# Antibody variants against a TfoX N-terminal domain-containing protein

Target, a TfoX N-terminal domain-containing protein: MVDRDAMARAHAIFDPIAETLCTLPDVDMGRMFGTEGVRVRGKVFAFVAHQGGLVVKLPEQRIGELAADRVGAPMVMRGRPLREWAEISPDATETWAALIDEAHRFVDAITP

Starting antibody Fv, whose residues are marked heavy or light and numbered sequentially along each chain: VH: QITLKESGPTLVKPTQTLTLTCTVSGFEDEPPYLHWIRQPPGKALEWLGVIAFDGYTEYNAAFMSRLTITKDNSKNQVVLTMNNMDPVDTATYYCARSGGLQFYFDYWGQGTLVTVSS VL: DIQMTQSPSSLSASVGDRVTITCKASQDIYRKLAWYQQKPGKAPKLLIYDASTRATGVPDRFSGSGYGTDFTFTISSLQPEDIATYFCQQGYSDLLTFGQGTKLEIK

The predicted pose of the binder on its target:
């Protein structure tokens, strides 16, 4: 179920950050199914989940640190955490700009 | 290795409700979107709808009045329910996966042919 | 709805030939186009996404190009196992749509 108020709050924060990143030549936006995300050379590194959280791609160790600090958690599929995807709390919005920037650098470094 | 397998009835009478199940195993390197797509015999593929990892759904407007996609996380299954079947709905039904915000279908089930006739 | 129109609808070629299939979108879809191979009785297989990027494990003889509304799919040297129908698909709009397909036969 989509939480439209949470989505609107998330996009109010995410969209200006993504707009700034898209001034870079190899960074663009994808928008599909009621959410938006940002990519570097075709690989997504951050997007808004439909329930209003930020999703970012980061190294597994970094995600562990975010979980220990209660800022985010590994995304879980079928009871298994994804190694390099984290959902960041919608209550920790002050961290989003820095974490999106970290995700950009990480994915840029691993994408030819 | 990621696998998708469709299961359900192969013959449905007009006006009946079709229920198909997609069983997913061997996942994942990224958050998946699971789609239902059909192919009438000899015709183009038709996208029916999607369910995201977080429960979000979107439907093709042409079918949304009679189409529901749900998931059962405990069984790792996605379910298509399509009401009021008609002979024109005869098709091979596929479940397919896309990642993130790139909505290209990198994994497909084998498909199941559903025939709608008296 | 974004309509995807392929041409030709069918073609026949010899092993070793260069094969070209085109796909035209009814509006600008930028680079958001994929190509699929579907062999008889099988599910489609993704070959090319974002107009020109080969999916993992796809042989080098398959390539794609284009931007905007006009897209081209090429098999540089046709092999016997390439008998299939080939489809384009736009991934730009929330309503995902497919081309009607091009049936490729080996002569």
């Amino acid at each position: 179920m989509v939480d439209r108020d949470a989505m609107a709050r998330a996009h109010a924060i995410f969209d200006p950050i993504a707009e700034t990143l898209c001034t870079l030549p190899d960074v663009d936006m994808g928008r599909m199914f009621g959410t938006e995300g940002v990519r570097v050379r075709g690989k997504v590194f951050a997007f808004v989940a439909h329930q209003g959280g930020l999703v970012v791609k980061l190294p597994e160790q970094r995600i562990g640190e975010l979980a220990a600090d209660r800022v985010g958690a590994p995304m879980v599929m079928r009871g298994r955490p994804l190694r390099e995807w984290a959902e960041i709390s919608p209550d920790a919005t002050e961290t989003w700009a820095a974490l999106i920037d970290e995700a950009h650098r990480f994915v840029d470094a691993i994408t030819p | 290795q990621i696998t998708l397998k469709e299961s359900g009835p192969t013959l449905v009478k007009p006006t009946q409700t079709l229920t198909l199940t997609c069983t997913v195993s061997g996942f994942e390197d990224e958050p998946p979107y699971l789609h239902w797509i059909r192919q009438p015999p000899g015709k183009a593929l038709e996208w029916l709808g999607v369910i995201a990892f977080d429960g979000y759904t979107e439907y093709n407007a042409a079918f949304m009045s009679r189409l529901t996609i749900t998931k059962d996380n405990s069984k790792n299954q996605v379910v298509l329910t399509m009401n009021n079947m008609d002979p024109v709905d005869t098709a091979t039904y596929y479940c397919a996966r896309s990642g993130g915000l790139q909505f290209y279908f990198d994994y497909w089930g084998q498909g199941t042919l559903v025939t709608v006739s008296s | 709805d974004i309509q995807m129109t392929q041409s030709p609808s069918s073609l026949s070629a010899s092993v070793g030939d260069r094969v070209t299939i085109t796909c035209k979108a009814s509006q600008d879809i930028y680079r958001k186009l994929a190509w699929y191979q579907q062999k008889p009785g099988k599910a489609p297989k993704l070959l090319i996404y974002d107009a020109s990027t080969r999916a993992t494990g796809v042989p080098d003889r398959f390539s794609g190009s284009g931007y905007g509304t006009d897209f081209t799919f090429t098999i540089s040297s046709l092999q016997p196992e390439d008998i299939a129908t080939y489809f384009c698909q736009q991934g730009y709009s929330d309503l995902l749509t497919f081309g009607q397909g091009t049936k490729l036969e080996i002569k």

All structures and outcomes here are computed rather than measured, so they are plausible but unverified.

## Step 1. Heavy E28D/F103G

Heavy E28, in CDR-H1, grazes target M77, R78 and L82, while heavy F103, in CDR-H3, rests on target M32. Once E28D/F103G is in the sequence, predicted affinity is far higher, and this variant becomes the incumbent, the design to beat.

Both new residues hardly touch the target, but heavy F27 and D29 now meet target L82, and the heavy G26 backbone hydrogen-bonds to target R78. CDR-H1 may settle better, though neither change can be credited alone.

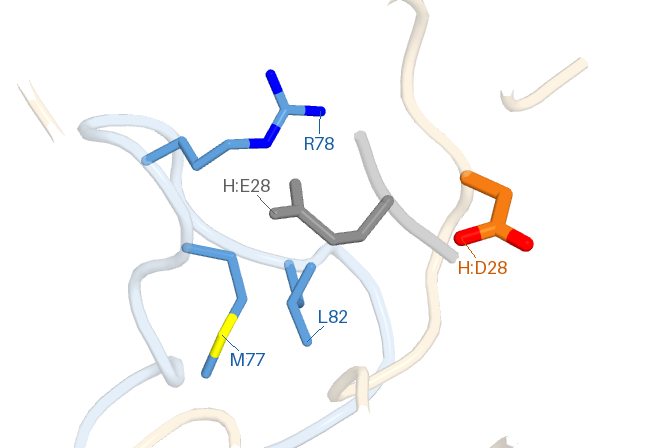
Heavy E28D near target M77, R78 and L82, with the old side chain gray, the new one orange and target residues blue. In every panel, a dashed line is a polar contact in that particular model; only those that persist from model to model count as bonds in the text.

## Step 2. Heavy Q102R

Heavy Q102, in CDR-H3, brushes target M32 and F33. Variant Q102R gives a large predicted affinity loss, and the incumbent stays.

The variant cannot be placed reliably on the target, so no contact explains the loss, and blaming arginine itself is uncertain.

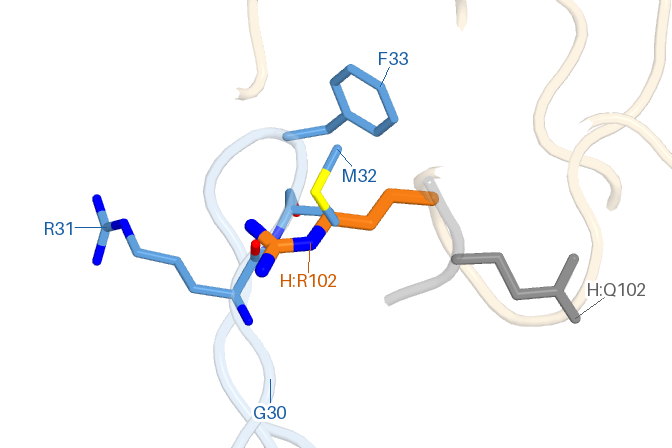
Heavy Q102R, overlaid on the incumbent's pose, near target G30, R31, M32 and F33.

## Step 3. Heavy L101F

Heavy L101, in CDR-H3, lies across target strand residues G30, R31, T35, E36, G37 and V44. In the L101F variant, modelled binding is far weaker than in the incumbent, so leucine stays.

Phenylalanine reaches target M32 and F47 but leaves G30, R31 and G37, and light Y49 loses its hydrogen bond to target K43. The ring may fit poorly with the loop as it stands.

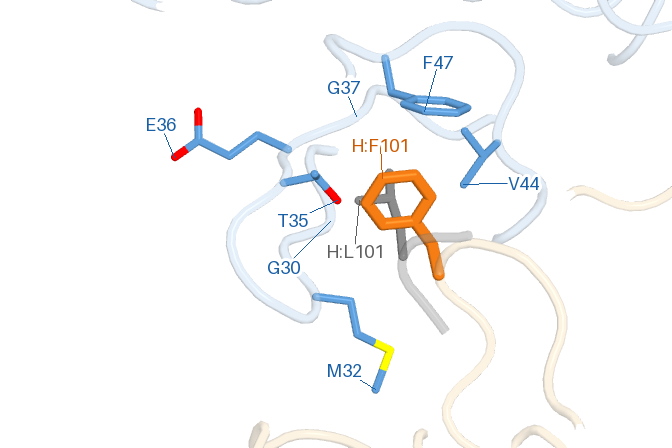
Heavy L101F with target G30, M32, G37 and F47.

## Step 4. Heavy P32D

Heavy P32, in CDR-H1, sits against target M77. Note on P32D: predicted binding goes up, and the change is carried forward.

Aspartate keeps that contact and forms a salt bridge with target R78. The arginine also meets heavy framework residues V24 and N73 while losing its bond to heavy G26. Pairing its positive charge probably supplies the gain.

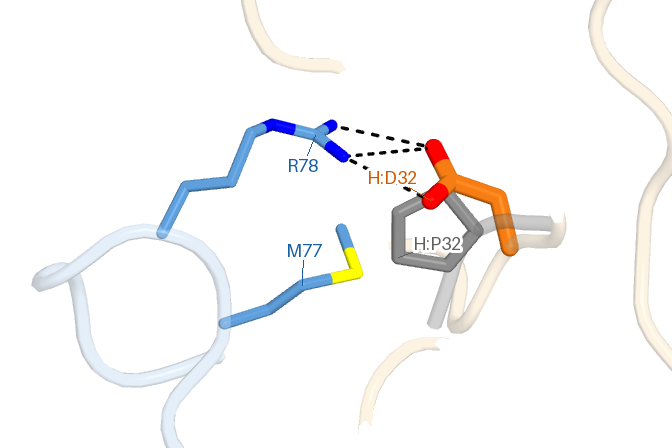
Heavy P32D with target M77 and R78.

## Step 5. Heavy D32N/light D94F

Heavy D32 holds that salt bridge, and light D94, in CDR-L3, touches target F33 and hydrogen-bonds to its backbone. Once both changes are in place, expected affinity is lower, and neither is kept.

Heavy N32 offers target R78 only a hydrogen bond, and light F94 touches target F33 without bonding to its backbone. Either sacrifice of polar contact could explain the decline.

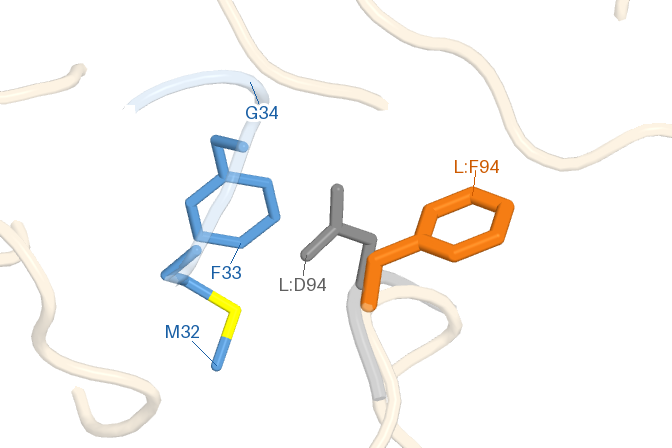
Light D94F with target M32, F33 and G34.

## Step 6. Heavy G55D/Q102R

Heavy G55, in CDR-H2, just reaches target M1, and heavy Q102 skims target M32 and F33. Variant G55D/Q102R gives roughly equal predicted affinity, so the incumbent stands.

Heavy D55 remains peripheral, and heavy R102 approaches the similarly charged target K43. Neither appears to add a useful contact.

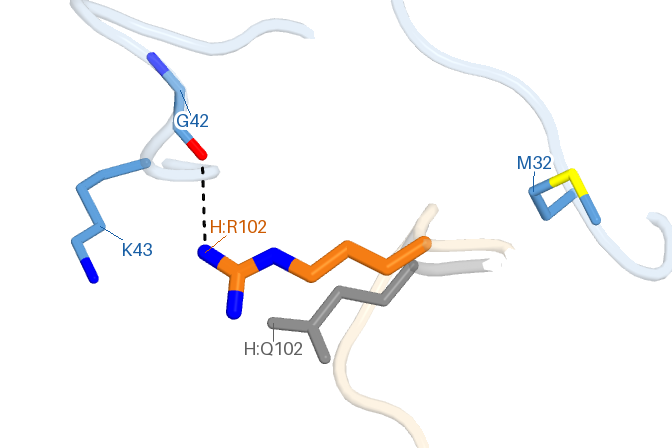
Heavy Q102R with target M32, G42 and K43.

## Step 7. Heavy D32V/Q102Y

Heavy D32 engages target M77 and R78, whereas heavy Q102 makes only glancing contacts. In the D32V/Q102Y variant, computed binding is far weaker than in the incumbent, and the pair is dropped.

Valine still touches target M77 but cannot pair with R78, and tyrosine merely grazes target M32 and R39. Heavy Y33 also loses a hydrogen bond to target T35. The missing salt bridge is a likely cause, though tyrosine may contribute.

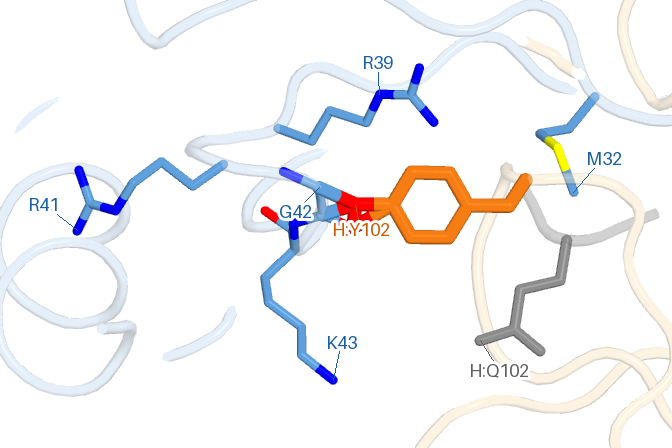
Heavy Q102Y with target M32, R39 and K43.

## Step 8. Heavy Q102R

Heavy Q102, still skimming target M32 and F33, now changes alone in a design carrying heavy D32. Note on Q102R: predicted binding stays about level, and glutamine is retained.

Arginine again nears target K43, and heavy L101 slips off target G30 and R31 at no evident cost. The loss in step 2 therefore seems specific to that design or its uncertain pose.

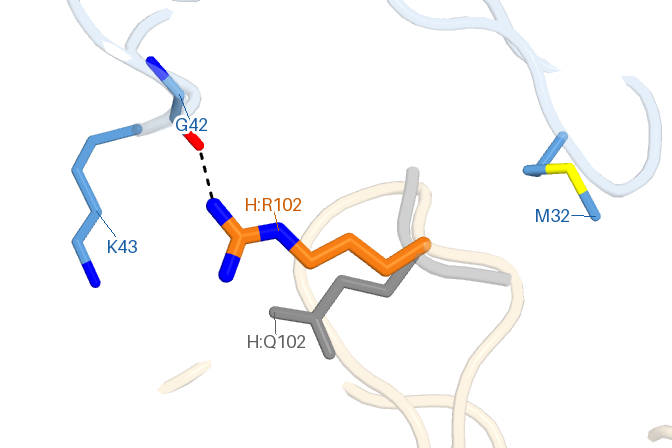
Heavy Q102R beside target M32, G42 and K43.

## Step 9. Heavy G99E/L101F

Heavy G99, in CDR-H3, has no stable target contact, while heavy L101 spans the target's strands. Once G99E/L101F is introduced, predicted affinity is lower, and the incumbent remains.

Glutamate finds no partner on the target. Phenylalanine gains target F47 but gives up G30, R31, E36 and R39. Either poorer packing or the loss of glycine's flexibility may be responsible.

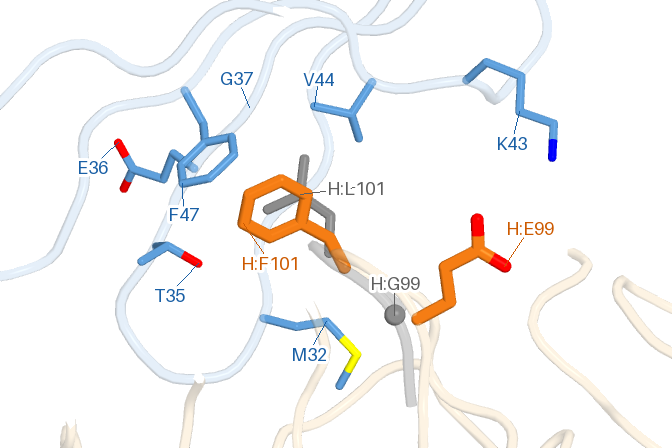
Heavy G99E/L101F with target T35, G37, V44 and F47.

## Step 10. Heavy D29T/D54Q

Heavy D29, in CDR-H1, lies against target L82 and R83 and hydrogen-bonds to the backbone of target R83 and E84. Heavy D54, in CDR-H2, both presses against and hydrogen-bonds to target H50. Variant D29T/D54Q brings a large predicted affinity loss and is set aside.

Heavy T29 retains only a bond from its own backbone to target W85. Heavy Q54 keeps its hydrogen bonds but loses the packing. Release of the target's L82–E84 loop is a plausible cause, but the changes are not tested separately.

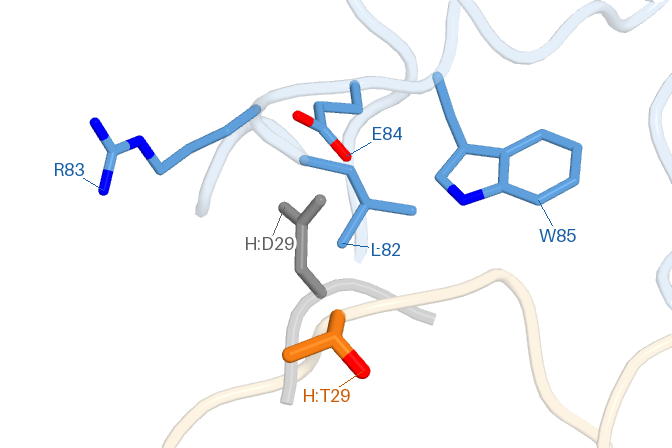
Heavy D29T with target L82, R83, E84 and W85.

## Step 11. Heavy F27D/G100L

Heavy F27, in CDR-H1, leans on target R80 and L82, and heavy G100, in CDR-H3, scarcely reaches target V44. In the F27D/G100L variant, modelled binding is stronger than in the incumbent, which it replaces.

Heavy D27 only brushes target L82, but heavy L100 nestles against target V44, F47 and W85. Covering this hydrophobic patch probably helps, although the gain belongs to the pair.

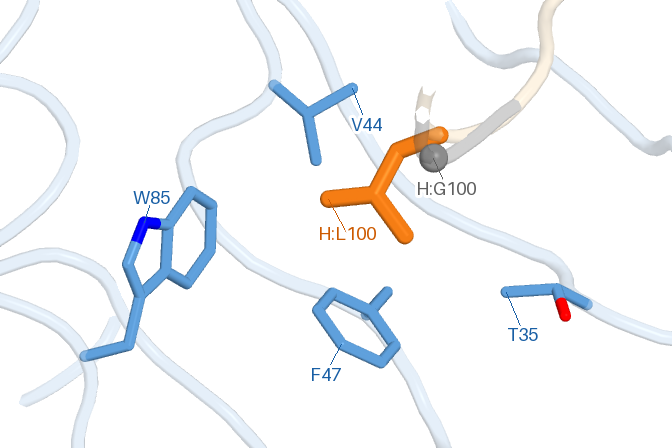
Heavy G100L with target T35, V44, F47 and W85.

## Step 12. Heavy S98A

Heavy S98, in CDR-H3, lightly touches target F33. Note on S98A: expected binding hardly moves, and serine stays.

Alanine makes no lasting target contact, which suggests that the serine hydroxyl contributes little.

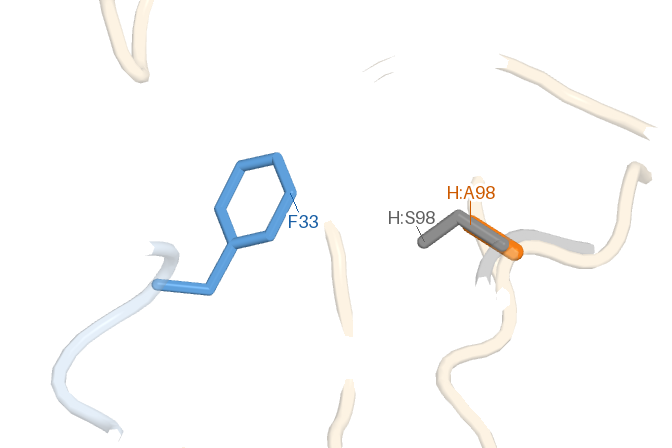
Heavy S98A with target F33.

## Step 13. Heavy L101F

Heavy L101 still covers the target's strands, now alongside heavy L100. Once L101F is in this sequence, predicted affinity is essentially unchanged, and leucine is kept.

This time the ring preserves the leucine's contacts except target R39, and adds target M32 and F47. Its neighbour may help seat the loop, so tolerance for phenylalanine appears to depend on context.

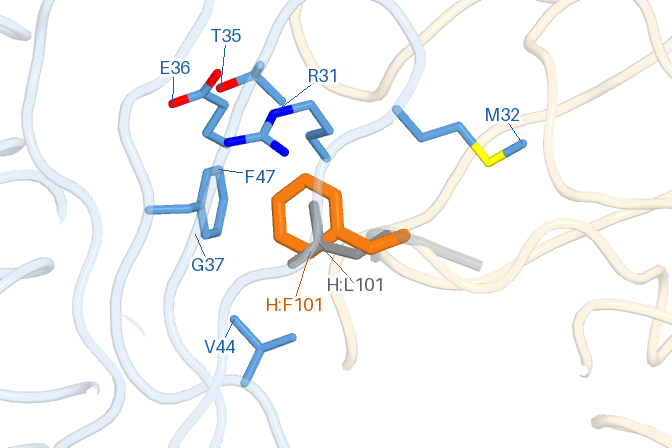
Heavy L101F with target R31, M32, V44 and F47.

## Step 14. Heavy G103F

Heavy G103 makes faint contact with target M32, and this change restores the starting residue. Variant G103F gives about the same predicted affinity, so glycine remains.

The ring rests on target M32 again without evident benefit. This hints that heavy E28D mattered more in step 1, though the surrounding sequence has since changed.

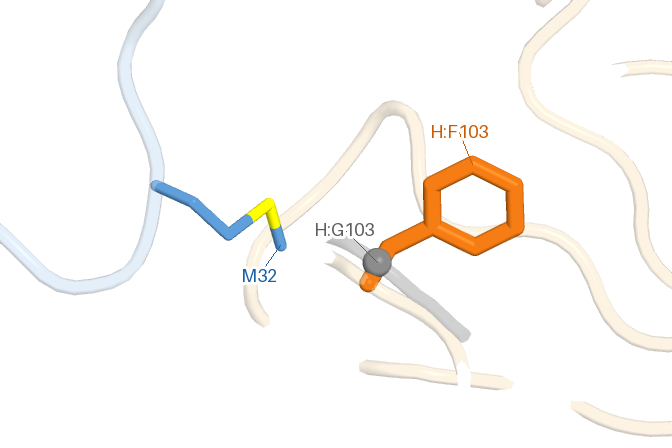
Heavy G103F with target M32.

## Step 15. Heavy S98R/light G91K

Heavy S98 grazes target F33, and light G91, in CDR-L3, grazes target M32. In this variant, computed binding is far weaker than in the incumbent, and both changes are discarded.

Heavy R98 presses on target F33, and light D94 gains a salt bridge to target R31. However, heavy E30 loses its salt bridge to target K57, and heavy P31 and Y33 part from target F47 and T35, respectively. The long, positive side chains may push the interface out of register.

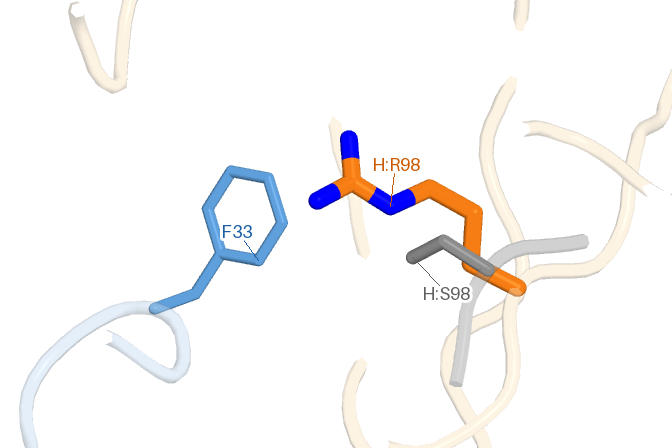
Heavy S98R with target F33.

## Step 16. Heavy F53Y/L100I

Heavy F53, in CDR-H2, contacts target F47, A49, M75 and M77, while heavy L100 covers target V44, F47 and W85. Note on F53Y/L100I: predicted binding holds roughly steady, and the incumbent stays.

Tyrosine loses target A49, and isoleucine keeps only target F47. These similar side chains apparently preserve enough hydrophobic cover.

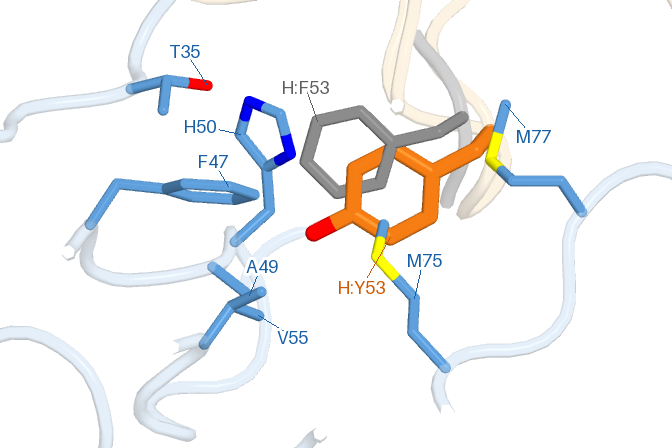
Heavy F53Y with target F47, A49, M75 and M77.

## Step 17. Heavy F53Y

Heavy F53, on the same target patch, now changes alone. Once F53Y is in the sequence, expected affinity is about the same, and phenylalanine is retained.

Tyrosine keeps target M75 and M77 but leaves F47 and A49. An aromatic ring against the methionines may be sufficient.

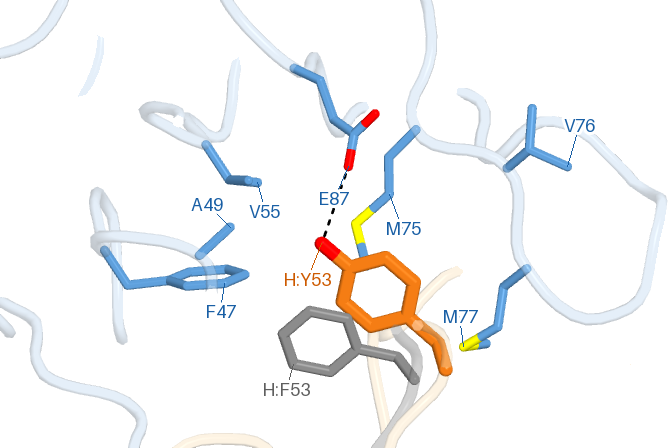
Heavy F53Y beside target F47, A49, M75 and M77.

## What this target wants from a binder

The best design overall comes from step 11. It carries heavy F27D/E28D/P32D/G100L/F103G and is predicted to bind far better than the start.

Its sequence: VH: QITLKESGPTLVKPTQTLTLTCTVSGDDDEPDYLHWIRQPPGKALEWLGVIAFDGYTEYNAAFMSRLTITKDNSKNQVVLTMNNMDPVDTATYYCARSGLLQGYFDYWGQGTLVTVSS VL: DIQMTQSPSSLSASVGDRVTITCKASQDIYRKLAWYQQKPGKAPKLLIYDASTRATGVPDRFSGSGYGTDFTFTISSLQPEDIATYFCQQGYSDLLTFGQGTKLEIK

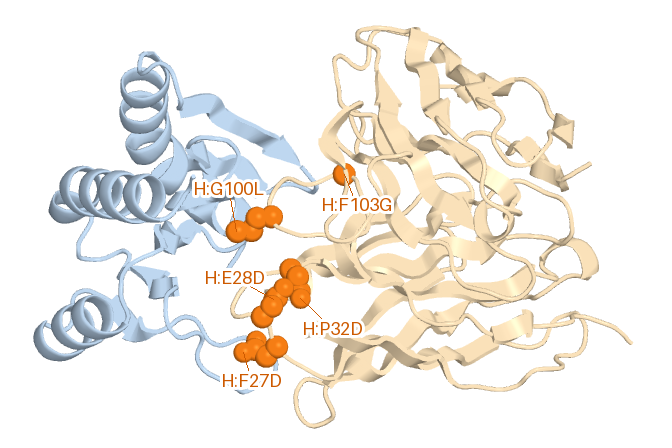
The whole final complex, with the target pale blue, the binder pale orange and side chains that differ from the start as orange spheres.

The predictions favor short acidic side chains facing the target's loops: heavy D32 for target R78, and probably heavy D29 for the target R83–E84 backbone and heavy D54 for target H50. Over the target's strands they favor hydrophobic residues: leucine or isoleucine at heavy 100, leucine at heavy 101 and an aromatic ring at heavy 53. Target F33 is enclosed by heavy Y33, H35, W47, V50, Y56 and E58 and light D94 and L96, although most of these positions are untested.

The predictions disfavor variants that remove the charge at heavy 32, replace heavy D29 and D54 together, or put long positive side chains at both heavy 98 and light 91. Phenylalanine at heavy 101 and arginine at heavy 102 are at best neutral for predicted binding.